# Side-chain changes in a nanobody against an (S)-ureidoglycine aminohydrolase cupin domain-containing protein

The target, an (S)-ureidoglycine aminohydrolase cupin domain-containing protein: MSKLKFFRPSTAGIPESAAPAPDRVLEGNPQFSTWPLSEIGGVYTGIWGATPGSHRVERDGSLLEQFYLLEGEMELIEDGLPAQRFTAGDLVVIEPNFRGIWKTITPVKKVYFTKSL

The starting nanobody, numbered sequentially along its chain: AVQLQASGGGFVQPGGSLRLSCAASGFTFRTSTMGWFRQAPGKEREFVSYIILLEGYIYYADSVKGRFTISRDNSKNTVYLQMNSLRAEDTATYYCAKTDRRGRLLLEENYDYWGQGTQVTVSS

This is the structural model for those sequences.
Amino acid sequence: MSKLKFFRPSTAGIPESAAPAPDRVLEGNPQFSTWPLSEIGGVYTGIWGATPGSHRVERDGSLLEQFYLLEGEMELIEDGLPAQRFTAGDLVVIEPNFRGIWKTITPVKKVYFTKSL
Amino acid sequence: AVQLQASGGGFVQPGGSLRLSCAASGFTFRTSTMGWFRQAPGKEREFVSYIILLEGYIYYADSVKGRFTISRDNSKNTVYLQMNSLRAEDTATYYCAKTDRRGRLLLEENYDYWGQGTQVTVSS
């Protein structure tokens, strides 16, 4: 089994599709796509995308995420704080216990790196 | 020891509803992925639905989308499958399964632990 994992947009396969649980949807009907690259030792890396809409993000103390936005425009709205808008090229960290809203404004893709703590 | 106990199956007429439960123990529930699969006699086991419990991501097989709903109760370490508008082709043994993966979740070989199953029979 190869130890080299990669994503090439021009030859990428069919993503794994998902959606937020209904109790987490706030606006629209967002649909998610994932191209996983590696899932070893509590470290998860890959590409994730979403169509426009809003959903709640509710993390506990066990998950740290860093992502780099490849395409599109979105906001993260932490509970009790002003919205932060991100576009392609932005690097974002979602620390454990984050509670807020992910609002996808135009279709997005991100490179994600997450660690179970 | 990891244990998954599926229940809630039974006999129902076409168009009816059933709610399956999968009670879990022996692992950290909230950070797991739980899936439902089914197997009719003489057929391969097929994917029905999954939930990635921490992120709250849900997926349904096309054959059940719009009719089945997966949900959870973290206080009871239990995942549910609400099955509405049941059809004869939904007749199968339904299994719940557990993995710590967050990808390639339609593949039964990626689930590490399996329940014994519960029978659903849809017949007039």

All structures and changes in binding described here were computed rather than measured.

## Design 1: L54G and I58V

Under L54G and I58V, predicted binding was worse. In the starting design, the first parent, CDR2 residue L54 lay against target D60 and L63, while I58 touched target A21 and shared a backbone hydrogen bond with target A19. Both changes removed nonpolar surface, but the variant could not be placed reliably, and neither could be blamed alone.

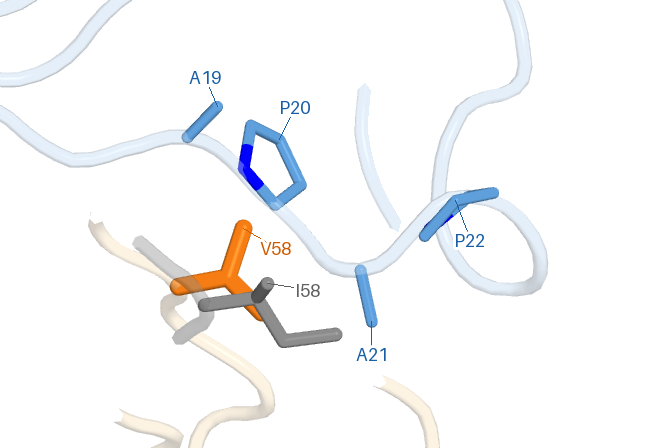
I58V is shown near target A19 and A21, with the old side chain gray, the new one orange and target residues blue. Dashes in these pictures mark polar contacts in a single prediction; the discussion ignores those that don't recur across predictions.

## Design 2: Y57A and D100S

Y57A with D100S seemed to leave predicted affinity lower. The parent's Y57, in CDR2, rested on target F32 and W48, whereas D100, in CDR3, only grazed target Y44. Losing the aromatic ring was a plausible cause, though no dependable pose emerged to support it.

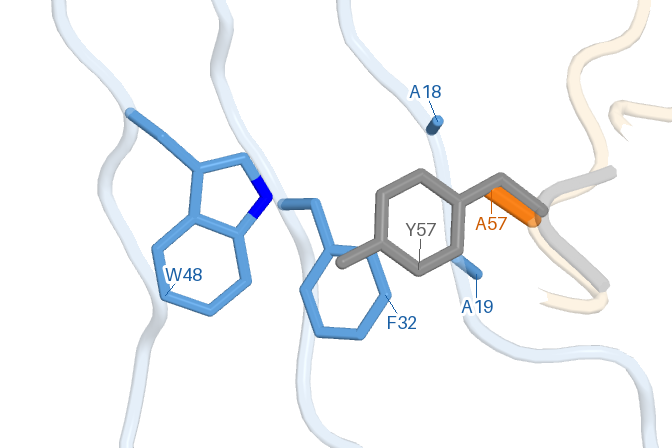
Y57A is shown beside target F32 and W48.

## Design 3: R30Y and Y57F

Modelled binding after R30Y and Y57F was weaker. Tyrosine lacked the charge with which R30, in CDR1, had formed a salt bridge to target D60. Phenylalanine kept the ring at binder position 57 but dropped its hydroxyl. The variant's placement was uncertain, and either loss could have mattered.

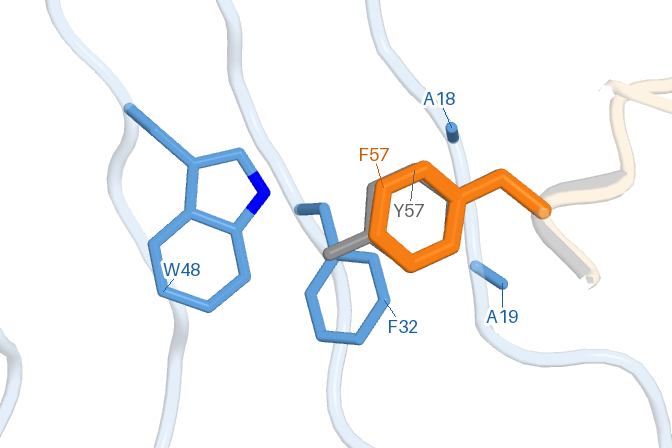
Y57F is laid onto the parent's pose near target F32 and W48.

## Design 4: Y57E and E108P

With Y57E and E108P, the binder's predicted hold loosened, and no trustworthy pose was found. A charged glutamate probably suited target F32 and W48 poorly. Binder E108 had no steady target contact, but proline restricts the backbone and might have reshaped CDR3.

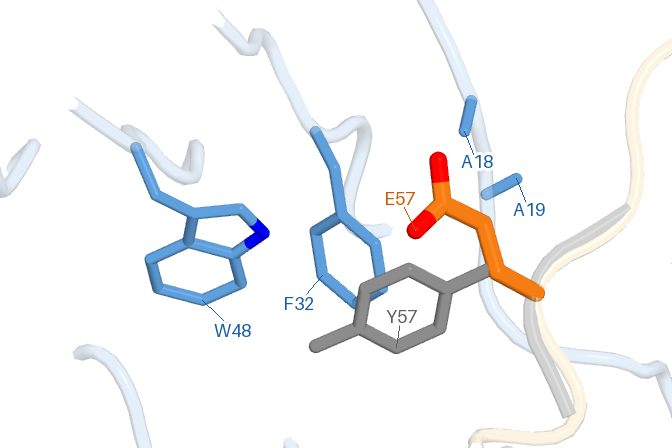
Y57E is overlaid on the parent's pose beside target F32 and W48.

## Design 5: L54S and Y57F

Computed affinity after L54S and Y57F was reduced. Small, polar serine offered less surface than leucine for target D60 and L63, and binder position 57 again lost its hydroxyl. Without a reliable model of the complex, both explanations remained conjecture.

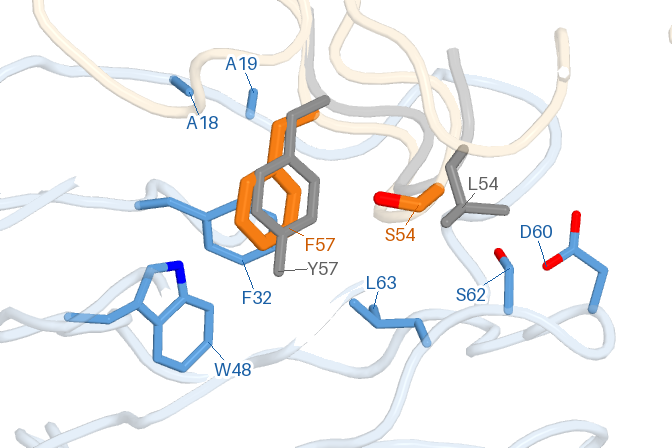
Y57F and L54S are shown with target F32, W48, D60 and L63.

## Design 6: I58A and G103T

I58A and G103T seemed to diminish predicted affinity. Alanine shortened the side chain that had met target A21. Threonine put a branched side chain where the backbone of G103, in CDR3, had hydrogen-bonded to target E39. The new contacts could not be established, and the starting design remained the parent.

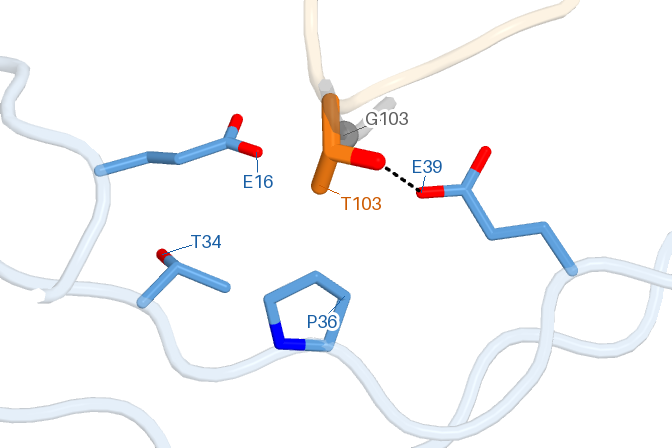
G103T is shown near target T34, P36 and E39.

## Design 7: G103E

Under G103E, predicted binding was far better. In place of glycine's backbone bond to target E39, glutamate lay against target P36 and Y44 and hydrogen-bonded to target Y112. Filling this space apparently outweighed having the negative charge of target E39 nearby.

Other contacts shifted too. Binder Y50 gained a hydrogen bond to the backbone of target S17, while binder Y57 lost touch with target W48. Binder R102 gave up its bond to target E39, gained one to target T114 and now reached target Y44 through a backbone bond. This design became the parent.

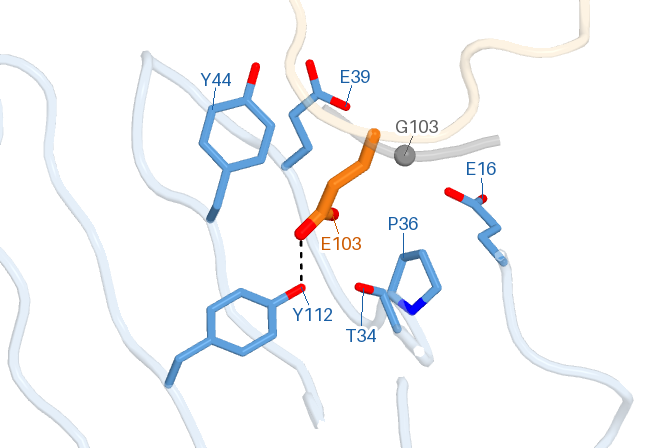
G103E is shown among target P36, E39, Y44 and Y112.

## Design 8: E103D and E108P

E103D with E108P appeared to leave computed affinity far lower, with no credible pose. Aspartate kept the charge but was one carbon shorter, so it may have failed to reach target Y112. However, E108P had also been present in the weaker Design 4 and could have been responsible.

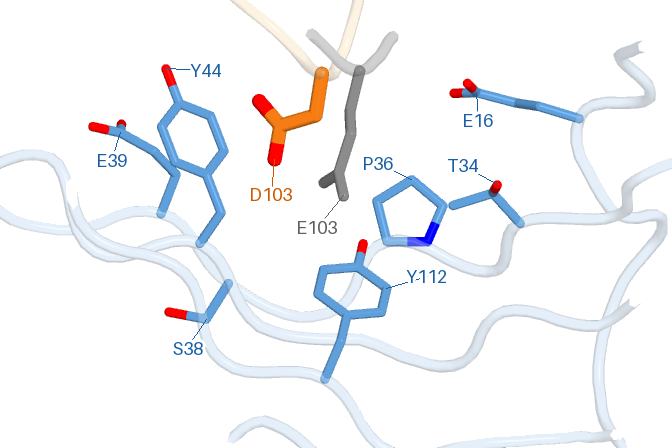
E103D is shown near target P36, E39, Y44 and Y112.

## Design 9: Y57L

Predicted binding after Y57L was far weaker. The parent's tyrosine had rested against target F32, while the leucine variant could not be positioned with confidence. This single change suggested that nonpolar character alone was insufficient here, and that tyrosine's flat ring, perhaps with its hydroxyl, mattered.

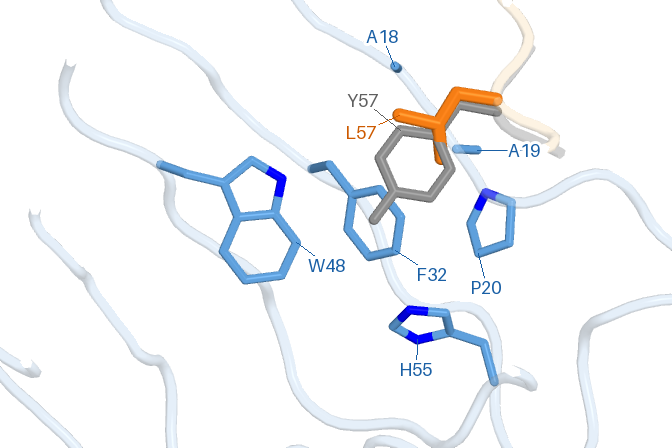
Y57L is shown beside target F32 and W48.

## Design 10: I58V and E103F

With I58V and E103F, the binder's modelled hold tightened greatly. Valine preserved the backbone bond to target A19 and the contact with target A21. Phenylalanine surrendered glutamate's hydrogen bond to target Y112 but settled against target T34, P36 and E39, without the like-charge repulsion.

Binder Y57 regained target W48, and binder D100 and R102 made backbone bonds to target Y44 and E39, respectively. R102 lost its bonds to target Y44 and T114, and binder Y59 left target A18. The contacts pointed toward phenylalanine as the main contributor, although it was never tested alone. Both changes passed into the new parent.

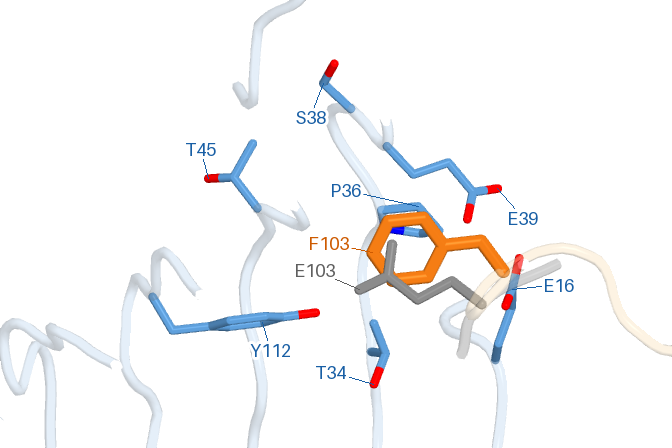
E103F is shown with target T34, P36 and E39.

## Design 11: D100R

Expected affinity after D100R was sharply reduced. Arginine retained the backbone bond to target Y44, and the only contact lost was between binder L54 and target D60. The contacts did not explain so large a drop, though reversing the charge beside binder R101, R102 and R104 might have disturbed CDR3.

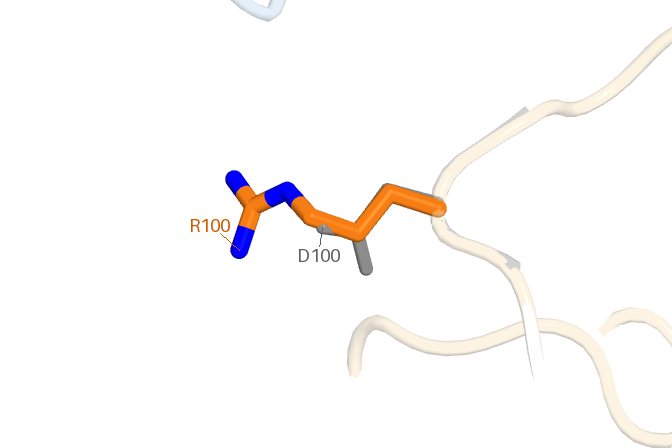
D100R is shown with no target residue close enough to be drawn.

## Design 12: L53I and G56D

L53I and G56D seemed to lower predicted affinity. Binder position 53 lost its faint contact with target R24. Aspartate kept glycine's backbone bond to target A21, packed there and added a salt bridge to target R24. However, it also approached the negatively charged target D23, and binder E55 lost its backbone bond to target R24. Those costs may have exceeded the value of the bridge.

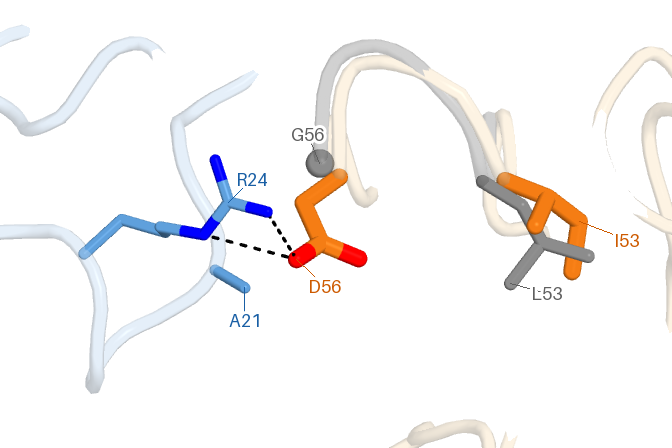
G56D and L53I are shown near target A21 and R24.

## Design 13: Y59V

Under Y59V, computed binding was worse. Tyrosine had leaned on target S17, whereas valine touched target A18, and binder Y50 lost its hydrogen bond to the target's S17 backbone. The short, branched side chain probably supported this part of the interface less well.

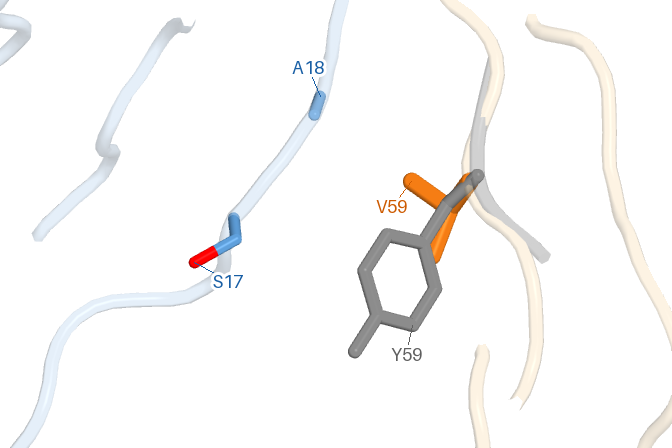
Y59V is shown beside target S17 and A18.

## Design 14: Y50K

Y50K appeared to leave modelled affinity far lower. Lysine traded tyrosine's hydrogen bond to the backbone of target S17 for a salt bridge with target E16. Binder V58 gained packing against target A19, but binder D100 lost its bond to target Y44. A flexible charged chain was apparently a poor substitute for a ring that held a hydroxyl in place.

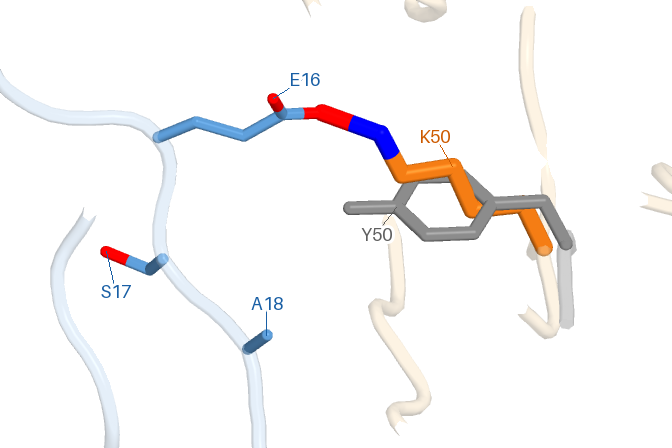
Y50K is shown near target E16, S17 and A18.

## Design 15: L53I and Y59H

Predicted binding after L53I and Y59H was stronger. Isoleucine, like leucine, only brushed target R24. Histidine maintained the contact with target S17 and added a hydrogen bond to its backbone, as a ring bearing polar nitrogens can. Binder L54 also gained a backbone bond to target R24, and binder F103 extended its contacts to target S38 and T45. Histidine seemed the likelier contributor, but no variant isolated it. This design became the parent.

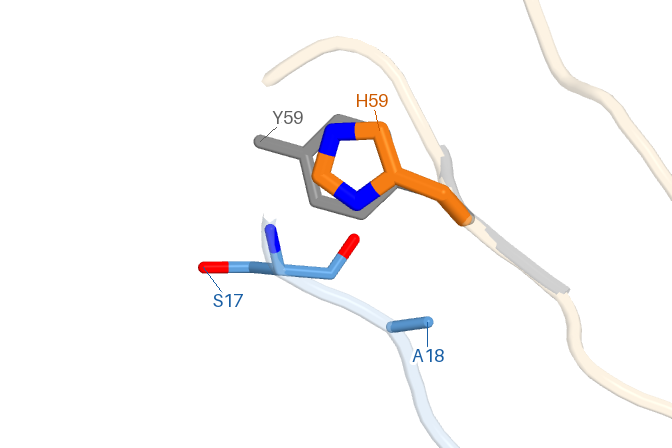
Y59H is shown beside target S17 and A18.

## Design 16: R30K and R104K

With R30K and R104K, the binder's predicted hold was essentially unchanged. K30 still touched target D60 but lost the salt bridge, while K104 kept the backbone bond to target E16. The bridge therefore seemed dispensable in this setting, and the parent was retained.

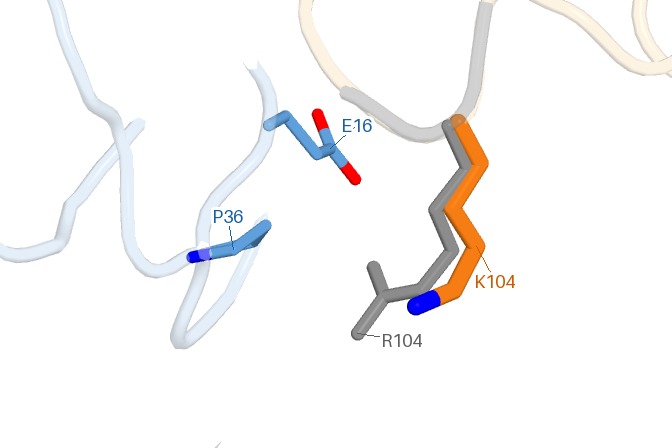
R104K is shown near target E16 and P36.

## The final design

Design 15 ranked best overall, with far stronger predicted binding than the start. It differed from the starting nanobody by L53I, I58V, Y59H and G103F.

Its sequence: AVQLQASGGGFVQPGGSLRLSCAASGFTFRTSTMGWFRQAPGKEREFVSYIIILEGYVHYADSVKGRFTISRDNSKNTVYLQMNSLRAEDTATYYCAKTDRRFRLLLEENYDYWGQGTQVTVSS

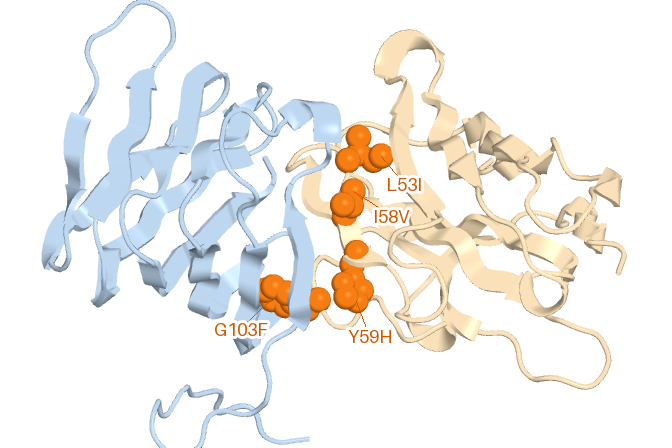
The whole final complex is shown with the target pale blue, the binder pale orange and the side chains that differ from the start as orange spheres.

## What this target wants from a binder

The predictions favored an interface carried by CDR2 and CDR3. In CDR2, G56 and V58 paired backbone to backbone with target A21 and A19. Around them, the preferred side chains were tyrosine at 57 against target F32 and W48, and hydrogen-bonding rings, Y50 and H59, facing target S17. Leucine at 54, against target R59, D60 and L63, seemed worth keeping, although it was only replaced alongside other changes.

In CDR3, both large predicted gains involved position 103, where the best designs laid a bulky, uncharged phenylalanine across the target surface around T34, P36 and E39. Aspartate was strongly preferred to arginine at binder position 100. Binder R30, R72 and R101 formed salt bridges with target D60, D23 and E39, respectively, although lysine was tolerated at binder positions 30 and 104.

The predictions argued against removing the rings at binder positions 50, 57 and 59 and, less clearly, against proline at 108. They also disfavored gaining a salt bridge at the expense of existing hydrogen bonds, as happened in the designs carrying G56D and Y50K.